The target is the ribosomal subunit interface protein from Oceanimonas: MSIAITSHVIDITPAIRERIESRFEKLNRRQIALITPHVVIQKEGLNYQVEASAGLPGETLFAQAEDENLYAAINDLGQKLERQLTRYAEKPLAQRSQTAQPVAEQEEE

The starting binder is a nanobody, numbered sequentially along its chain: QVQLVESGGGLVQAGGSLRLSCAASGFTSSLSGMAWYRQAPGKEREWVAAILDLIGTTKYADSVKGRFTISRDNAKNTVYLQMNSLKPEDTAVYYCYVNDAGEYWGQGTQVTVSA

Backbone model:
């Protein structure tokens, strides 16, 4: 999988790229194609800030995380993406209609 | 706890414009990436647009590209959706969304576009 990585403050080492790719490989286990995945890394003060986006059929997967440890930030980013992707994969399920009015299960969304 | 409050919905003629607002509070992070979703009667909730913090990334669903613009104020706690050239198929309840410590949704605001 090809992931675009933009860093404003650090060089992207093979180790950093491998960690990011590992998180995205976990997403691929759902067998849903990710379109143009992109990760941005910045540092503000002592915190690394990471942000990701990727296209899905009819939607965008996105998340952000921060930590003083870059690898911890990347791991948290991956967990947030996994949660969002799980909801996307389950969106035809009745649980999504609970966030809408009962008529909305037939009308809203 | 994250709280999201949408406003700005209403009734408008086709070809008209509306501006939605989403006021957010209670984030656990300094990052506050946000999105808009909508749900039309009898349809599944669909994603409309997203805005992220770091480089101001904006993304749009194909059905709204060129007509809708997502933006954020200086405080990053309020996100807007400027909807131009509205069509009857844009009729829906519009929801604000945040992916923070968990996934959070607003109560929704109704947009109705008459032919």
């Amino acid at each position: 999988m090809s992931i675009a990585i933009t860093s404003h403050v650090i060089d992207i080492t093979p180790a950093i790229r491998e960690r990011i790719e590992s998180r995205f490989e976990k997403l691929n286990r759902r067998q849903i194609a990710l379109i143009t995945p992109h990760v941005v890394i910045q540092k503000e003060g002592l915190n690394y800030q990471v942000e990701a986006s990727a296209g899905l059929p009819g939607e965008t997967l996105f998340a952000q995380a921060e930590d003083e440890n870059l690898y911890a930030a990347i791991n948290d980013l991956g967990q947030k993406l996994e949660r969002q992707l799980t909801r996307y994969a389950e969106k035809p399920l009745a649980q999504r209609s609970q966030t809408a009015q009962p008529v909305a299960e037939q009308e809203e969304e | 706890q994250v709280q999201l409050v949408e406003s700005g919905g209403g009734l408008v003629q086709a070809g008209g414009s509306l501006r939605l607002s989403c006021a957010a509070s209670g984030f656990t992070s300094s990052l506050s990436g946000m999105a808009w979703y909508r749900q039309a009667p009898g349809k599944e909730r669909e994603w409309v647009a997203a805005i992220l913090d770091l480089i101001g990334t904006t993304k749009y669903a194909d059905s709204v590209k060129g007509r809708f613009t997502i933006s954020r104020d200086n405080a990053k706690n309020t996100v807007y959706l400027q909807m131009n050239s509205l069509k009857p198929e844009d009729t829906a309840v519009y929801y604000c969304y945040v992916n923070d410590a968990g996934e959070y949704w607003g109560q929704g605001t109704q947009v109705t576009v008459s032919a």

The site spans a set of strands and a helix. The target's strands present Val40, Gln42, Gln49, Glu51, Phe62, Gln64 and Glu66, met largely by the binder's CDR1 and CDR2. Its helix presents Lys80, Arg83, Gln84 and Arg87, met largely by CDR3. All the structures and effects described here come from computation rather than experiment.

The first candidate, G33A+A101G, is set against the starting design, and its predicted binding is superior. The binder's Gly33, in CDR1, offers only a backbone hydrogen bond to the target's Gln64, whereas Ala33 nestles against Phe62, Ala63 and Gln64. Position 101, in CDR3, only grazes the target's Arg83 either way. The pose shifts, and among other adjustments the binder's Thr57 gains a hydrogen bond to the target's Glu51 while Asp53 loses one. The added methyl plausibly fills a small gap, though the changes are not tested separately. Both carry forward in the current lead.

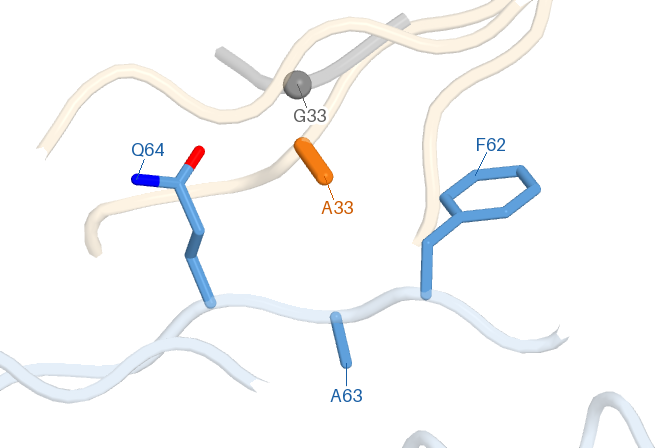
G33A beside the target's Phe62, Ala63 and Gln64, with the old side chain gray, the new one orange and target residues blue. Here and below, any dashes link polar atoms that lie close in one sampled model; the description keeps to bonds found in a majority of the models.

Candidate L54F+Y97K shows a large loss in predicted affinity. In the current lead, Leu54 of CDR2 lies across the target's Val40, Gln42, Gln49, Val50 and Glu51, while Tyr97 of CDR3 rests on Phe62 and hydrogen-bonds to Gln84. The variant cannot be placed reliably. A rigid ring may fit poorly at 54, or lysine at 97 may forfeit aromatic packing while bringing positive charge toward a basic helix.

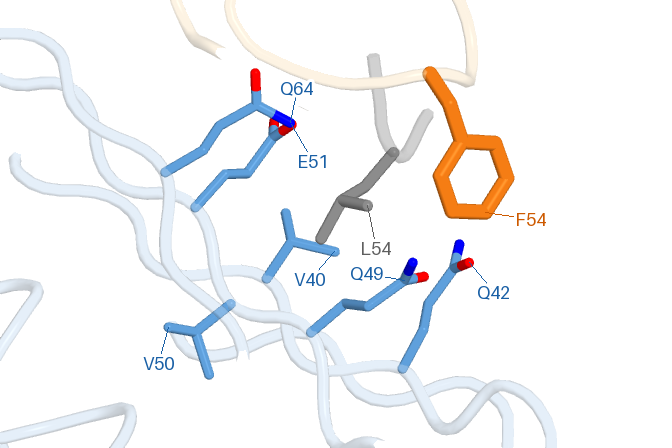
L54F, laid onto the earlier pose, with the target's Val40, Gln42, Gln49 and Glu51.

Binding after S30K+L54M is predicted to be essentially unchanged, so the current lead stays. Lysine at 30 in CDR1, like serine, only brushes the target's Glu66. Met54 covers the same patch as leucine, with its backbone hydrogen bond moving from the target's Glu51 to Gln42. A flexible hydrophobic chain of similar size seems an adequate substitute.

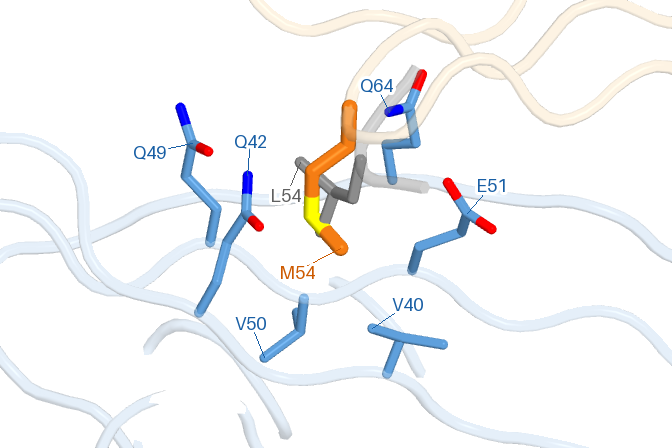
L54M among the target's Val40, Gln42, Gln49, Val50 and Glu51.

The computed outcome of S32T+L54T is a large loss of binding. The binder's Ser32 scarcely reaches the target, while Thr32 hydrogen-bonds to its Glu51 and, through the backbone, to Gln64. Thr54, however, gives up leucine's broad packing for a glancing contact with the target's Gln42. The pose shifts, and the binder's Ala33 and Leu52 leave the target's Ala63. Threonine is probably too short and polar to cover the patch at 54.

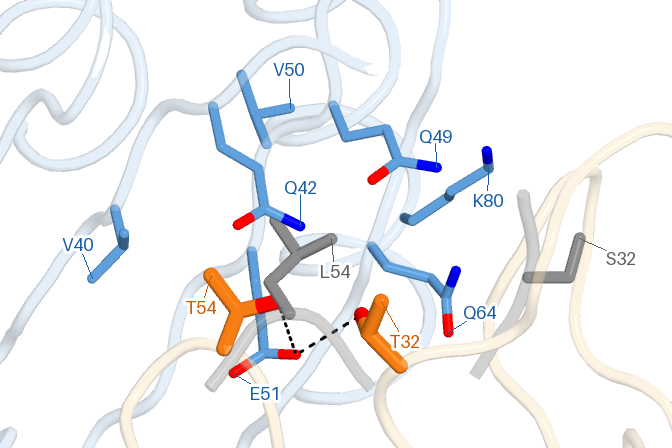
S32T+L54T with the target's Val40, Gln42, Glu51 and Gln64.

For D100Q, the predicted binding outlook is strongly negative. Neither aspartate nor glutamine at this CDR3 position holds a steady contact with the target. Elsewhere, the binder's Asn99 gains a hydrogen bond to the backbone of the target's Phe62, Ala33 loses Ala63, and Leu52 loses Ala63 and Gln64. The change also removes a negative charge, but the contacts do not explain so large a drop.

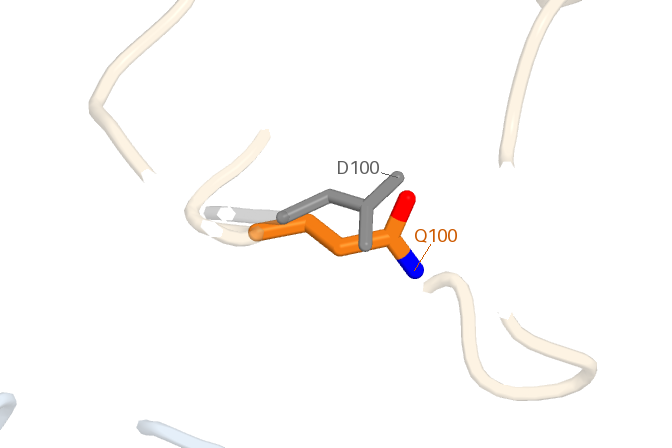
D100Q, with the old binder laid onto the new pose and no target residue close enough to draw.

Set against the current lead, L52Q is predicted to bind less well. Leu52, in CDR2, packs against the target's Glu51, Phe62, Ala63 and Gln64. Glutamine keeps the packing on Glu51 and Phe62 and hydrogen-bonds to the backbone of the target's Ala52 and Ala63, while the binder's Ser30 and Ser32 gain backbone bonds. Burying an amide costs it its bonds to water, so these additions probably fail to repay the lost hydrophobic contact.

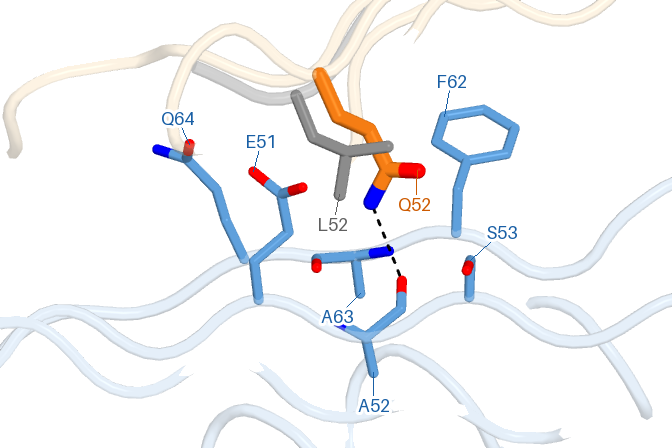
L52Q with the target's Glu51, Ala52, Phe62, Ala63 and Gln64.

Candidate L52R brings a large loss in modelled affinity, and no dependable pose emerges. The target's Glu51 might look like a salt-bridge partner, but the binder's Leu52 also sits against the ring of Phe62. A long, charged side chain is probably hard to accommodate there, which fits the preference for leucine over glutamine.

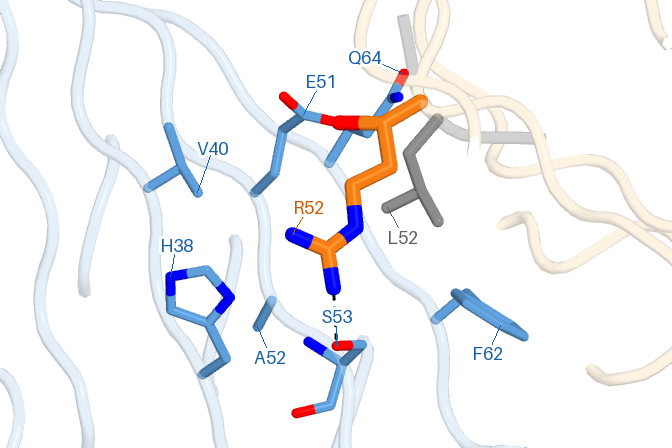
L52R with the target's Glu51, Ser53, Phe62 and Gln64.

After S30R+A33S, predicted binding is reduced. The binder's Arg30 trades serine's faint contact with the target's Glu66 for a salt bridge to the target's Glu44. Ser33 stays on Phe62 and hydrogen-bonds to the side chain and backbone of Gln64, but lacks alanine's packing on Ala63 and Gln64. Polar bonds may again be a poor exchange for a snug nonpolar fit, although either change could be responsible.

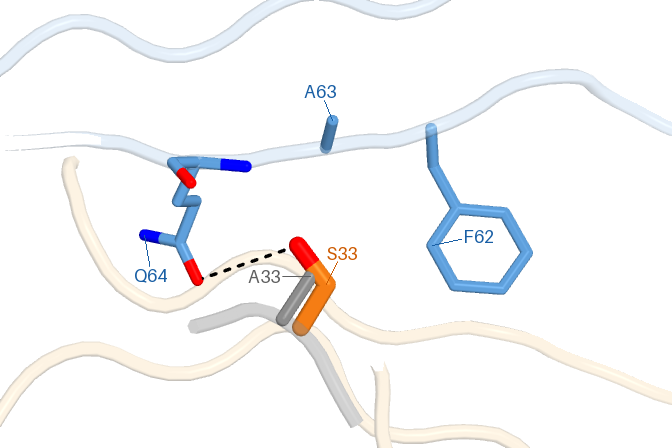
A33S with the target's Phe62, Ala63 and Gln64.

The outcome of L52V+G102T is a large predicted loss of binding, with the binder's placement left uncertain. Valine is hydrophobic but shorter than Leu52, and may not span the target's surface from Glu51 to Gln64. The binder's Gly102 only skims the target's Arg83, yet a branched threonine could strain CDR3 at this point. The two effects cannot be separated.

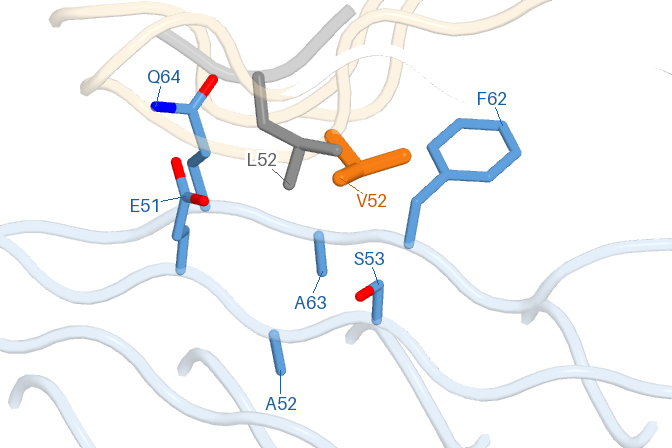
L52V, laid onto the earlier pose, with the target's Glu51, Phe62, Ala63 and Gln64.

For S29N, the predicted outlook is neutral, and the change is not kept. Serine and asparagine at this CDR1 position both lie at the fringe of the target's Glu66, so exchanging one small polar group for another probably matters little.

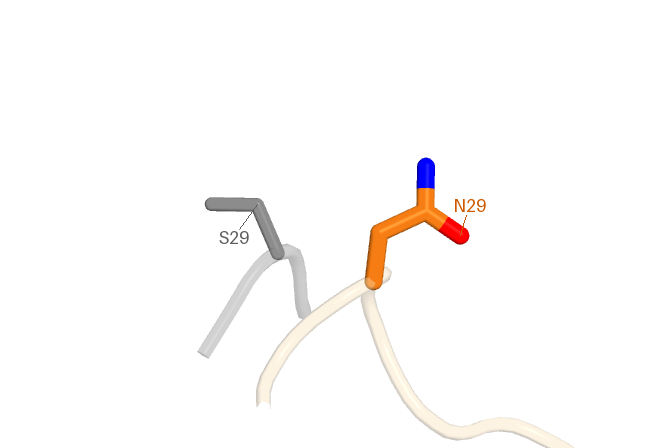
S29N, with no target residue close enough to draw.

Compared with the current lead, S30E+I51H is inferior in predicted binding. The binder's Glu30 makes a backbone hydrogen bond to the target's Glu66, which serine barely reaches, but brings like charges near each other. In CDR2, His51 loses isoleucine's marginal contact with the target's Gln64. Position 51 usually faces a nanobody's core, so histidine might unsettle the loop, but the contacts do not establish a cause.

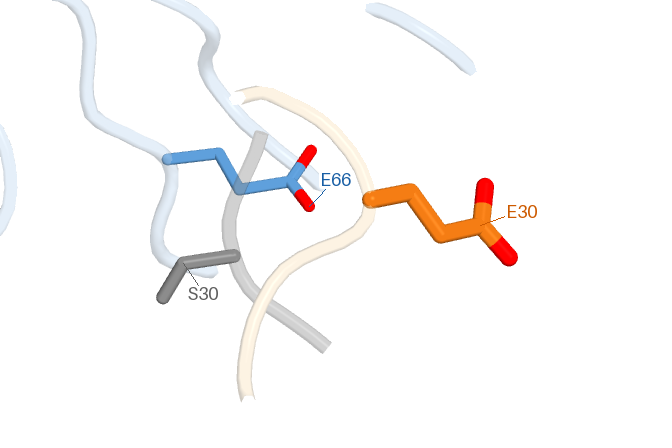
S30E beside the target's Glu66, with the old binder laid onto the new pose.

Candidate N99D shows a gain in predicted affinity. Asn99, in CDR3, packs against the target's Lys80 and hydrogen-bonds to its backbone and to Arg83. Asp99 still packs and hydrogen-bonds at Lys80, and turns the Arg83 contact into a salt bridge. A carboxylate of nearly the same shape suits this basic helix, which likely explains the gain. Among the accompanying adjustments, the binder's Tyr97 switches its hydrogen bond from the target's Gln84 to Arg87, and the binder's Glu44 meets Pro92. N99D joins G33A+A101G in the current lead.

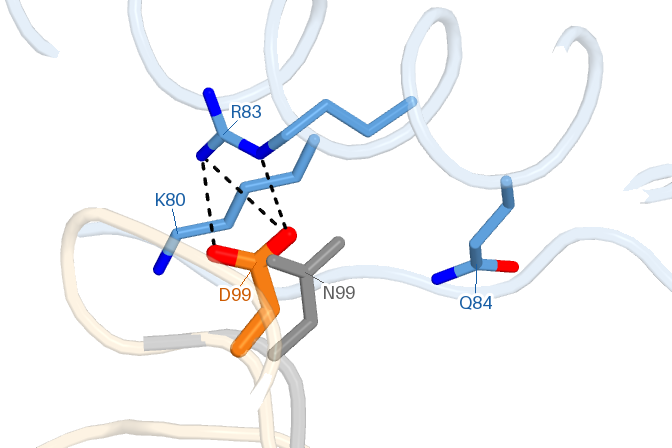
N99D with the target's Lys80, Arg83 and Gln84.

Predicted binding after D53M+D99N is sharply reduced, and no convincing pose is found. The current lead's Asp53, in CDR2, makes a backbone hydrogen bond to the target's Gln64, and its Asp99 pairs with Arg83. Since Asn99 supports a pose in earlier designs, methionine at 53 probably adds damage of its own, perhaps by disturbing the loop between Leu52 and Leu54.

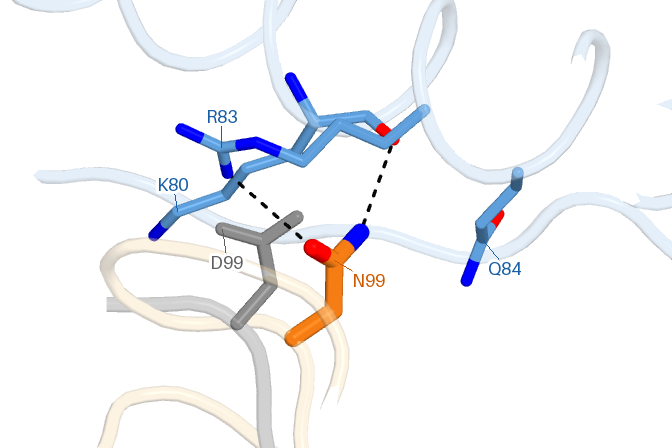
D99N with the target's Lys80, Arg83 and Gln84.

The outcome of M34I+D99N is a loss of predicted binding. Neither methionine nor isoleucine at 34 in CDR1 steadily engages the target, though the binder's Ser29 replaces Leu31 against the target's Glu66. Asn99 stays on Lys80, but its salt bridge with Arg83 reverts to a hydrogen bond. Undoing the earlier gain could account for the result without any contribution from Ile34.

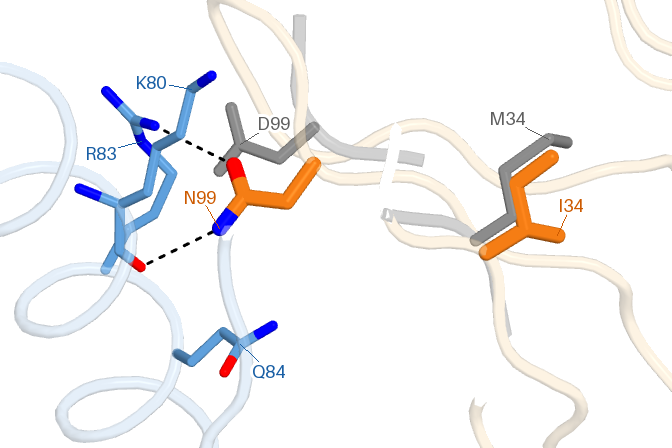
M34I+D99N with the target's Lys80, Arg83 and Gln84.

For A33L+G102S, the computed outlook is strongly negative. The binder's Ala33 fits against the target's Phe62, Ala63 and Gln64, now with a backbone hydrogen bond to Gln64, whereas Leu33 keeps only Phe62. Ser102 loses glycine's slight contact with the target's Arg83. The pose shifts, and despite new contacts elsewhere, the binder's Leu31 leaves the target's Gln49 and Ala35 leaves Phe62. Leucine is probably too bulky here, though replacing Gly102 may also contribute.

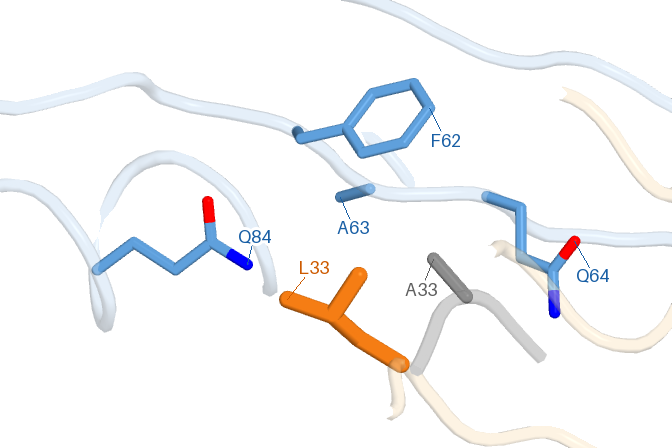
A33L with the target's Phe62, Ala63, Gln64 and Gln84.

D100Q, now set against the lead carrying Asp99, is indistinguishable in predicted binding and is not kept. Again neither residue at 100 holds a steady target contact. The neighbouring Asp99 might make this charge dispensable, but the contacts do not show why the same change costs so much in the Asn99 background.

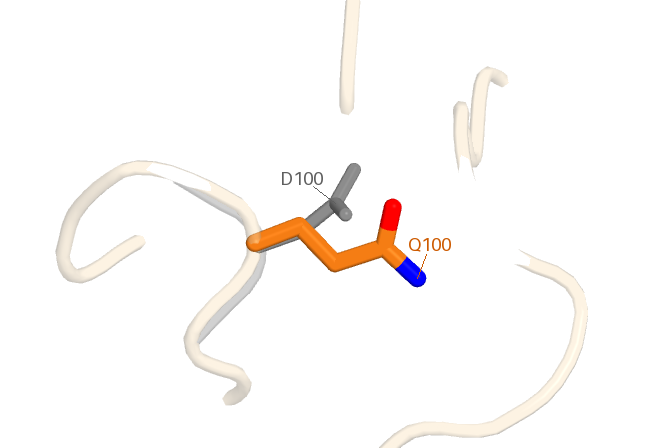
D100Q, with no target residue near enough to be drawn.

The best design overall is G33A+N99D+A101G, with a confidently modelled interface and predicted binding far better than the start: QVQLVESGGGLVQAGGSLRLSCAASGFTSSLSAMAWYRQAPGKEREWVAAILDLIGTTKYADSVKGRFTISRDNAKNTVYLQMNSLKPEDTAVYYCYVDDGGEYWGQGTQVTVSA

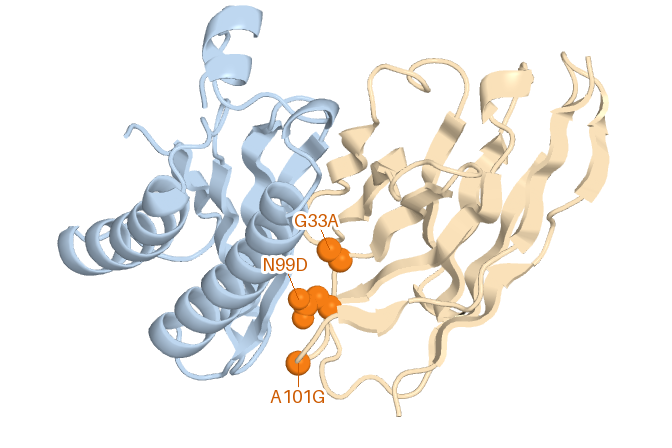
The final complex, with the target pale blue, the binder pale orange and the side chains that differ from the start as orange spheres.

Along the target's strands, the predictions favor closely fitted nonpolar side chains. The target's Phe62 is the hub, surrounded by the binder's Ala33, Ala35, Tyr37, Trp47, Ala50, Leu52 and Tyr97. Alanine appears to be the right size at 33, leucine beats glutamine and arginine at 52, and the patch from the target's Val40 to Glu51 appears to suit leucine or methionine at 54. Along the helix they favor negative charge, with the binder's Asp99 paired to Arg83 and its untested Glu103 paired to Arg87, where Tyr37 and Tyr97 add hydrogen bonds.

They argue against polar or charged groups at 52 and, less directly because the changes come in pairs, against serine or leucine at 33, valine at 52, and threonine or phenylalanine at 54. Asp53, Tyr97 and Gly102 are safest left alone, while changes at the binder's 29 and 30 bring no predicted gain. Above all, the predictions favor keeping the hydrophobic fit on the strands over trading it for extra hydrogen bonds.